Side-chain swaps in a minibinder for D,D-heptose 1,7-bisphosphate phosphatase

The starting design is an 88-residue minibinder that lays its second and third helices against bacterial D,D-heptose 1,7-bisphosphate phosphatase. All structures and outcomes here are computed, so experiments could tell a different story.

Target sequence: MSVRALFLDRDGTLMVDVGYPSLPEQVELLPGAAEALAALREAGYRLSIISNQSGVGRGYFDAAAVEAVHQRLLDLLAVHGVPIDDAEYCLHAPEDGCDCRKPSPLMIRRSADRLGVDPAQSFMIGDKASDIEAGRRAGCRTILLDPTGAGGTQADFVCRDWEDIVQAVRRITDRPVAAGSRTGSA

Starting binder sequence: MEVKELLKIFELLVEIIRKLIGELPDPKQLKMFRDMFKPMLEQFKKYYEHAKNEEEKKEHLERLLKQLIFLIKMMEEAIEEEKKKKNQ

This is the structural model for those sequences.
């Protein structure tokens, strides 16, 4: 149905970054995130979480802890009417040399395939350079969430908060595109 | 509670965390708790310093304090669990 998604980093983007969350009690939504996602979902965006959780590979906690934190995050978003359509987690430590850890685009590509969405009409939203690079490699538009506004990455947009993110996405979404005109005027 | 009082509580919590770090016997647990604490402070600093008004500053600080209190609880439980193992 929808050909567009928001691919979403978790820590520092959807929820307060506590480093290596391992317990549901540590989950707290970032201000404005749930409200913004509700609005963008109503605008037709599918929602997909794309997260590196190297605490498992580092031996800090196990996959069950990641699942418990994920489920708590889903429960909190559901209270705000924001169901998540898909999720991809990489549990490897950086030293493991896996294929999936961001900045690899693999998790985004797999999620896009499952959802039937077009990365070129989708956004990757995150607070770290690896999120932006993963999104760029996957062919997505990229948004860096950075309250300083400084940027320092090659993101298409630098937004200070979730309100800014909604405005940036809507500027792209709300521009009319005639079926042949964009491809014909390159 | 005002930002000034909250900042005083913040300083006390940081002192407690420093003390508890010195009491953690397991190097892996020590590394884990340091790896948790550092991003909490870095995120807080960015949001607090760039808050639009005093109410936002207060909200960011209250959020940090809640997370630090929970971190302290986790550290205390880890220390107590290690003491029980030594007494076996």
């Amino acid at each position: 149905m929808s050909v567009r998604a928001l691919f979403l980093d978790r820590d520092g983007t959807l929820m307060v970054d506590v480093g290596y969350p391992s317990l549901p009690e540590q989950v707290e939504l970032l201000p404005g995130a749930a409200e913004a996602l509700a609005a963008l979902r109503e605008a037709g965006y599918r929602l997909s979480i794309i997260s590196n959780q190297s605490g498992v590979g580092r031996g800090y906690f196990d996959a069950a802890a990641v699942e418990a934190v994920h489920q708590r995050l889903l429960d909190l978003l559901a209270v705000h009417g924001v169901p998540i359509d898909d999720a991809e987690y990489c549990l490897h430590a950086p030293e493991d040399g896996c294929d999936c850890r961001k900045p690899s685009p693999l998790m985004i590509r797999r999620s896009a395939d499952r959802l039937g969405v077009d990365p070129a009409q989708s956004f990757m939203i995150g607070d770290k350079a690896s999120d932006i690079e993963a999104g760029r490699r996957a062919g997505c538009r990229t948004i860096l969430l950075d309250p300083t506004g400084a940027g320092g990455t090659q993101a298409d947009f630098v937004c200070r908060d979730w309100e800014d993110i909604v405005q940036a996405v809507r500027r792209i979404t709300d521009r009319p595109v005639a079926a042949g005109s964009r491809t014909g005027s390159a | 509670m005002e930002v000034k009082e909250l900042l005083k509580i913040f300083e006390l919590l940081v002192e407690i965390i420093r003390k508890l770090i010195g009491e953690l016997p397991d190097p892996k647990q020590l590394k884990m708790f340091r790896d948790m604490f550092k991003p909490m402070l870095e995120q807080f600093k960015k949001y607090y310093e760039h808050a639009k008004n005093e109410e936002e500053k207060k909200e960011h600080l209250e959020r940090l304090l809640k997370q630090l209190i929970f971190l302290i609880k986790m550290m205390e439980e880890a220390i107590e669990e290690e003491k029980k193992k030594k007494n076996q």

Helix 2 runs from target Tyr60, past the loop spanning Val16 to Tyr20, to target Pro147. Helix 3 covers target Leu23, Glu25, Gln26, Glu28 and Pro31. Every swap is in the binder, and each design is built on and compared with the best so far, the baseline.

What happens with p.Lys28Ile and p.Lys66Arg? The design ranks better and becomes the baseline. Position 28 shifts from target Gly59 to the ring of Tyr60, which binder Lys31 now also contacts. Lys66 only grazed target Glu28, whereas arginine forms a salt bridge with it. Either swap could be responsible.

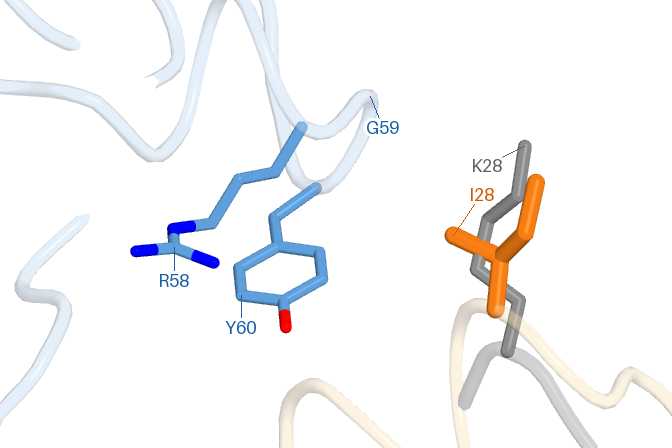
The p.Lys28Ile swap beside target Arg58, Gly59 and Tyr60, with the old side chain gray, the new one orange and target residues blue. Throughout, dashed lines are the polar contacts of just the one model drawn; a bond that most other predictions lack is treated as absent in the text.

How do p.Met36Asp and p.Gln43Leu fare? Predicted affinity is far lower, with no reliable binding pose. Met36 lay against target Tyr20, and Gln43 hydrogen-bonded to the backbone of target Asp17. Leucine's side chain cannot make that bond, and aspartate replaces a greasy contact with a charge, so both are suspects.

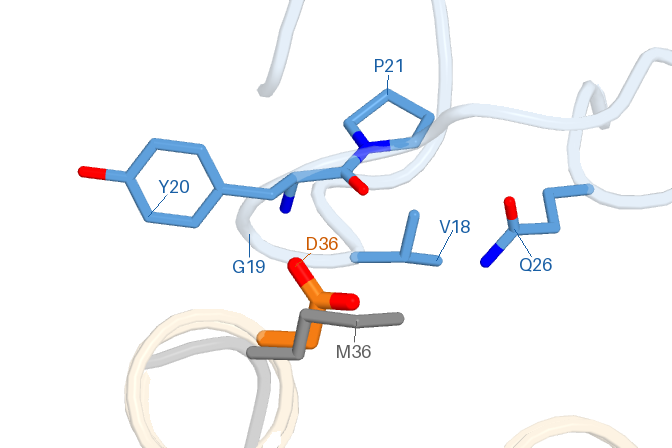
The p.Met36Asp swap near target Tyr20, overlaid on the baseline pose.

What about p.Asp35His, p.Tyr47Leu, p.Arg63Gln and p.Gln67Met together? This design ranks far worse and cannot be placed with confidence. The original residues supplied, respectively, a hydrogen bond to target Tyr60, packing on Pro147, a salt bridge with Glu28 and packing on Val18. The costliest swap cannot be singled out.

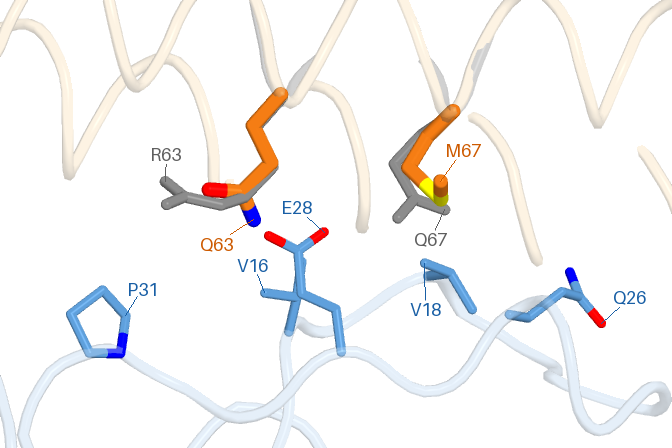
The p.Arg63Gln and p.Gln67Met swaps near target Val18 and Glu28, overlaid on the baseline pose.

Where do p.Lys31Phe, p.Pro39Leu, p.Lys52Leu and p.Arg66Lys lead? The design underperforms badly in silico. Phe31 loses lysine's hydrogen bond to target Tyr60, and Lys66 gives up the bridge to target Glu28. Leu39 still meets target Gly19, and Leu52 finds Arg160. Binder Lys46 gains a bridge to target Asp146, but packing thins along helix 2.

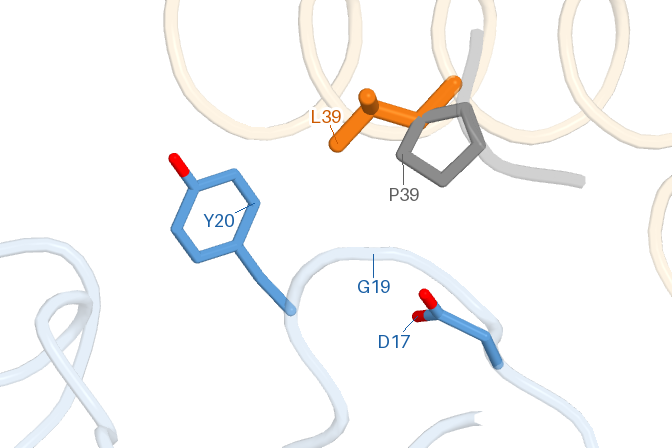
The p.Pro39Leu swap beside target Asp17, Gly19 and Tyr20.

What do p.Met36Glu and p.Pro39His do? They are computed to be unfavorable. Glu36 keeps target Tyr20 and hydrogen-bonds to Gln26, while His39 bonds to target Asp17. However, binder Gln43 loses its hold on target Val16 and the Asp17 backbone, and His50 leaves Pro147. The new bonds may come at the expense of the helix's fit.

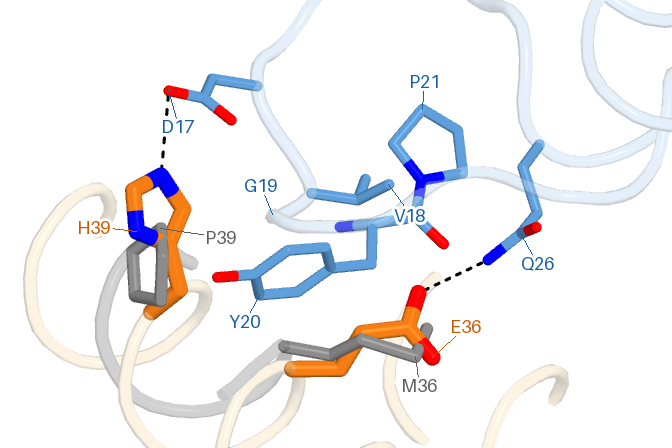
The p.Met36Glu and p.Pro39His swaps near target Asp17, Tyr20 and Gln26.

How does the binder respond to p.Lys31Thr, p.Asp35Thr, p.Met40Leu and p.Lys52Tyr? It ranks far worse, without a dependable pose. Lys31 and Asp35 both hydrogen-bonded to target Tyr60, which threonines may not reach. Met40 rested on target Val18 and Lys52 brushed Asp161, so those swaps could also contribute.

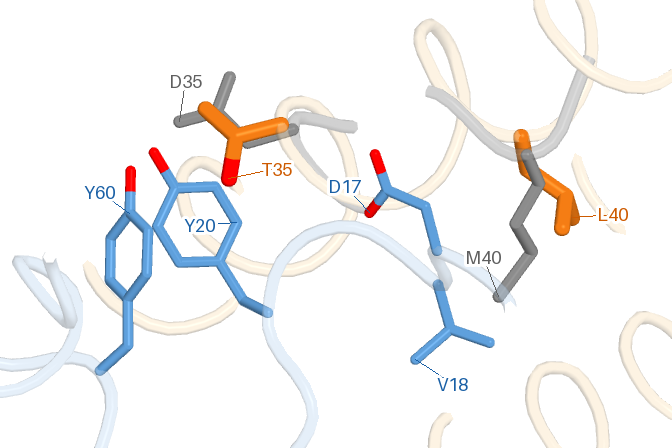
The p.Asp35Thr and p.Met40Leu swaps near target Val18, Tyr20 and Tyr60, overlaid on the baseline pose.

What follows from p.Gln43His, p.Tyr47Trp, p.Leu65Ile and p.Phe70Ile? Predicted affinity is higher, and all four carry forward into a new baseline. His43 preserves the bond to the target Asp17 backbone. Tyrosine packed only on target Pro147, but the larger Trp47 also reaches Leu30 and Leu145. Position 65 stays off the interface, and Ile70 keeps target Glu25 and Gln26 while losing Leu23.

Elsewhere, binder Phe44 meets target Val16, Lys52 bridges to Glu163, and Arg63 loses its bridge to Glu28. Tryptophan covering a hydrophobic patch is a plausible cause of the gain, though it is not tested alone.

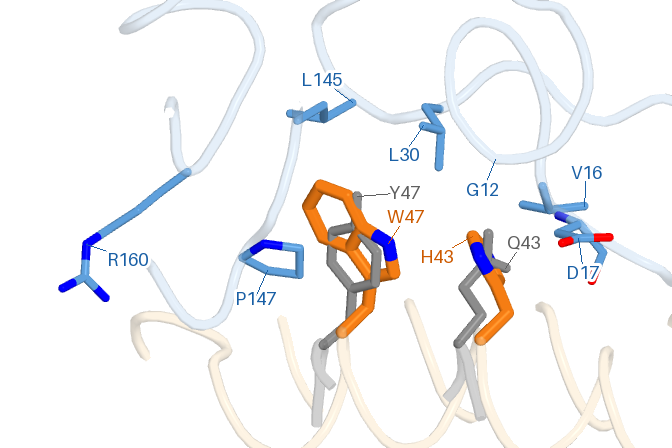
The p.Gln43His and p.Tyr47Trp swaps near target Asp17, Leu30, Leu145 and Pro147.

Do p.Met36Asn and p.Pro39Ala shift the ranking? It stays about level, and the baseline stands. Asn36 keeps methionine's packing on target Tyr20 and adds a bond to its backbone, while Ala39, like proline, only skims the loop. Binder His43 and Gln67 lose their bonds to the target backbone, perhaps cancelling the benefit.

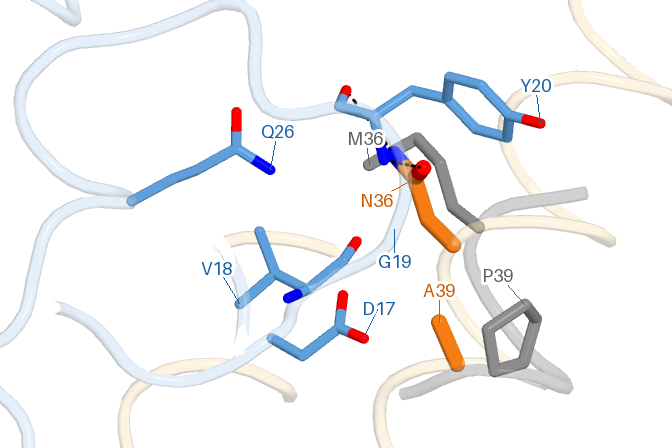
The p.Met36Asn and p.Pro39Ala swaps beside target Asp17 through Tyr20.

What comes of p.Met36Glu with p.Arg63Trp? The pair is computed to be strongly unfavorable, and the pose becomes uncertain. Arg63 lay against target Glu28 and Pro31, where a rigid, uncharged ring may fit poorly. Position 36 also trades the methionine on target Tyr20 for an acid again, so the cause remains open.

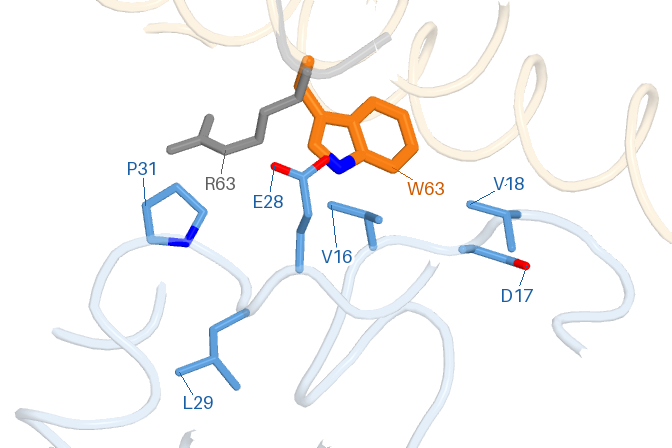
The p.Arg63Trp swap near target Glu28 and Pro31, overlaid on the baseline pose.

How do p.Lys31Arg, p.His43Asn, p.Lys46Gln and p.Arg66Met compare? This design ranks worse. Arg31 hydrogen-bonds to target Tyr60, but Asn43, though bonded to Asp17, lets go of Val16. Gln46 loosens lysine's packing on target Pro147 and Thr148, and neutral Met66 cannot bridge to Glu28. Together these losses probably outweigh the added bond.

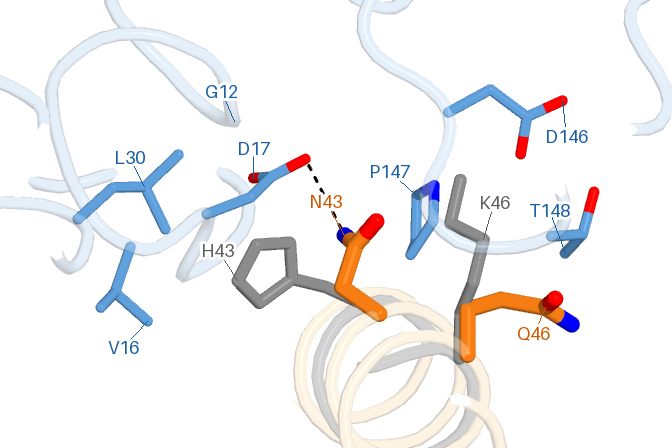
The p.His43Asn and p.Lys46Gln swaps near target Val16, Asp17, Pro147 and Thr148.

What if p.Ile28Lys accompanies p.Met36Asn? Predicted affinity is essentially unchanged. Ile28 makes only glancing contact in this baseline, and the restored lysine bonds to the target Gly59 backbone. Asn36 repeats its trade of backbone bonds. That isoleucine is dispensable here hints that Arg66 drove the earlier gain.

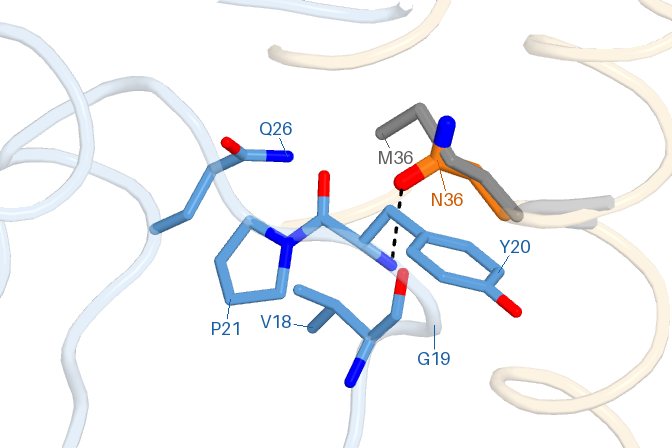
The p.Met36Asn swap beside target Gly19, Tyr20 and Pro21.

And p.Ile28Met with p.Pro39Glu? The design ranks about the same. Met28 settles more fully on target Gly59 and Tyr60, but Glu39 brings negative charge near target Asp17, and binder Asp35 parts from Tyr60. Gains and losses may balance.

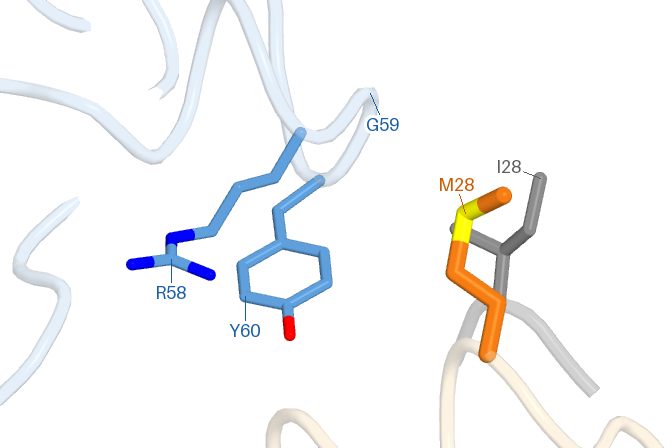
The p.Ile28Met swap beside target Arg58, Gly59 and Tyr60.

What is the effect of p.Met36Asn with p.Lys84Ala? It is computed to be roughly neutral. Position 84 has no lasting target contact either way, making this the cleanest view of Asn36. Once more it gains the target Tyr20 backbone as binder His43 and Gln67 lose their backbone bonds, so an added hydrogen bond need not be a net gain.

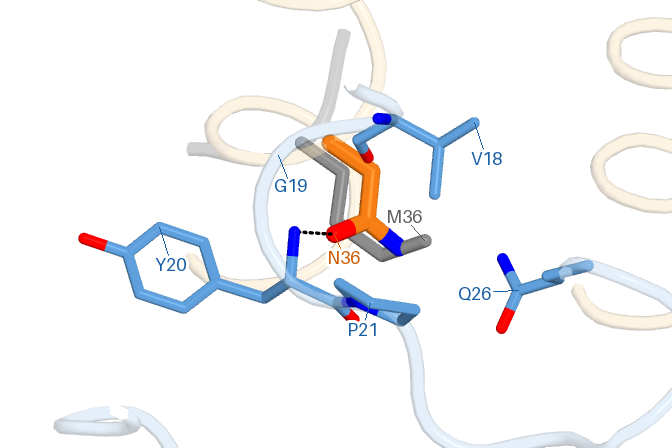
The p.Met36Asn swap near target Tyr20 and Gln26.

How do p.Met32Leu and p.Met36Val perform? They underperform in silico. Leu32 loses target Tyr60, and Val36 leaves target Tyr20 and merely brushes Val18. Both remain hydrophobic, but these shorter, branched side chains seem unable to reach the rings as methionine does.

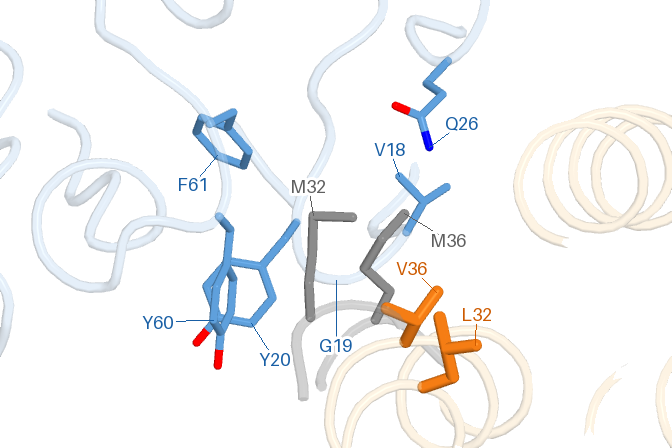
The p.Met32Leu and p.Met36Val swaps near target Val18, Tyr20 and Tyr60.

What results from p.Met32Gln, p.His50Lys, p.Arg66Leu and p.Gln67Asn? Predicted affinity is much lower, and no trustworthy pose emerges. Met32 packed on target Tyr60, His50 on Pro147 and Thr148, and Arg66 and Gln67 both bonded to Glu28. Leucine cannot form a salt bridge and asparagine may fall short, but their effects cannot be separated from the others.

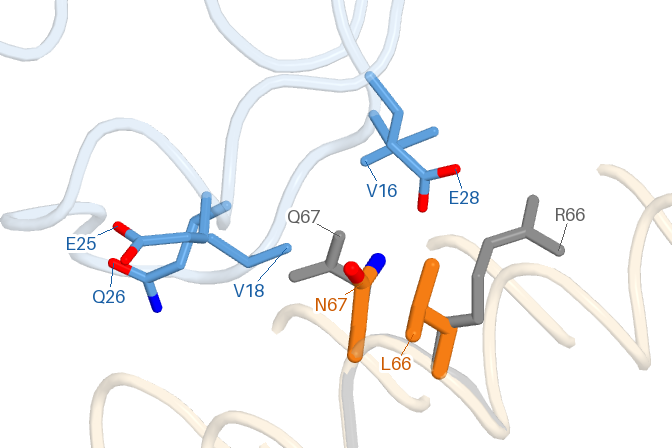
The p.Gln67Asn and p.Arg66Leu swaps near target Gln26 and Glu28, overlaid on the baseline pose.

Do p.Lys52Arg and p.Met74Tyr make a difference? The design performs on a par with the baseline in silico. Arg52 keeps lysine's bridge to target Glu163 but drops Asp161, and Tyr74 takes over the packing on target Leu23. Each largely inherits its predecessor's role.

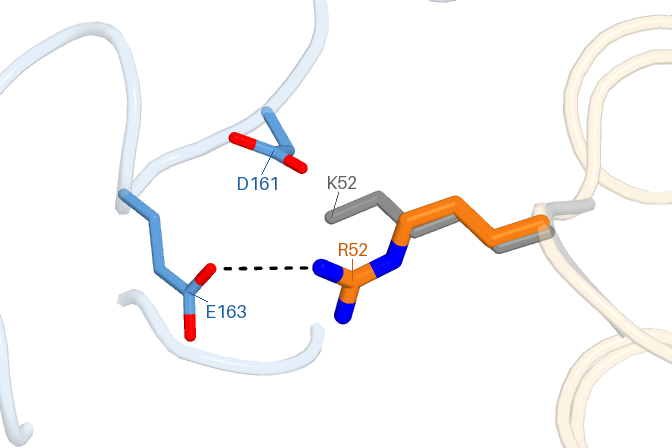
The p.Lys52Arg swap beside target Asp161 and Glu163.

Where do p.Met36Tyr and p.Phe44Tyr leave the design? It ranks worse. Tyr36 retains target Tyr20 and bonds to its backbone, but Tyr44 loses phenylalanine's contact with target Val16, and binder Met32 slips off Tyr60. The extra bulk or hydroxyl groups may disturb how the helix sits.

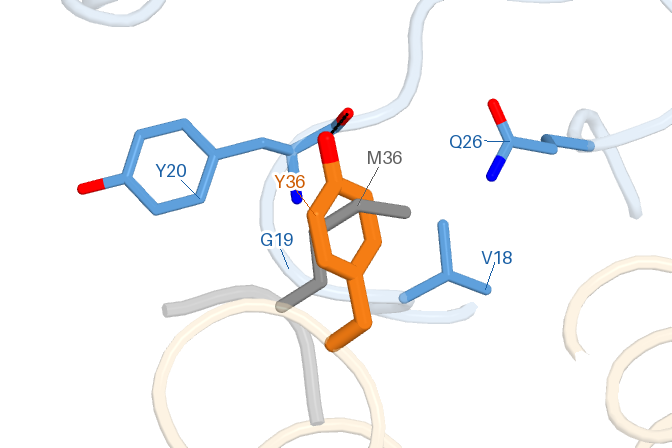
The p.Met36Tyr swap beside target Val18, Gly19 and Tyr20.

Which design comes out on top? It is the baseline carrying p.Lys28Ile, p.Gln43His, p.Tyr47Trp, p.Leu65Ile, p.Lys66Arg and p.Phe70Ile, which ranks better than the start and has a confidently predicted interface.

Final binder sequence: MEVKELLKIFELLVEIIRKLIGELPDPIQLKMFRDMFKPMLEHFKKWYEHAKNEEEKKEHLERLIRQLIILIKMMEEAIEEEKKKKNQ

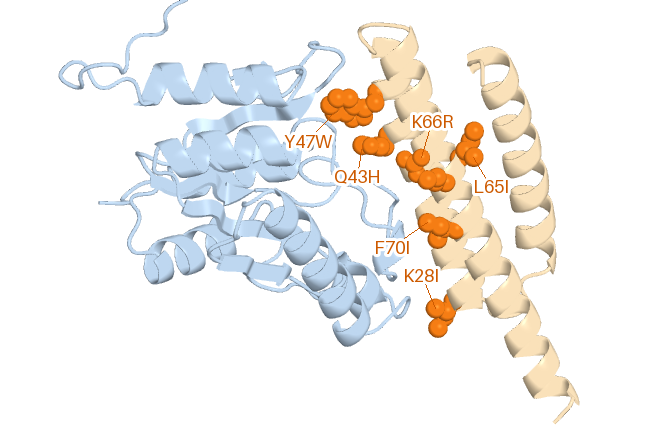
The final complex, with the target pale blue, the binder pale orange and side chains that differ from the start as orange spheres.

So what does this target want from a binder? Most evidence comes from grouped swaps, but along helix 2 the predictions favor Met32 and Asp35 against target Tyr60, Met36 or Asn36 against Tyr20, and Met40 on Val18. They favor histidine or glutamine at 43 to engage target Val16 and the Asp17 backbone, Phe44 on Val16, and a large aromatic at 47 over Leu30, Leu145 and Pro147, flanked by Lys46 and His50.

At the target's acidic spots, they favor lysine or arginine at 52 near Glu163, and Arg63, Arg66 and Gln67 around Glu28. Binder positions 28, 74 and 84 tolerate the alternatives tried. The predictions argue against acids at 36, branched replacements for Met32 and Met36, giving up Arg66, and new hydrogen bonds that displace existing packing.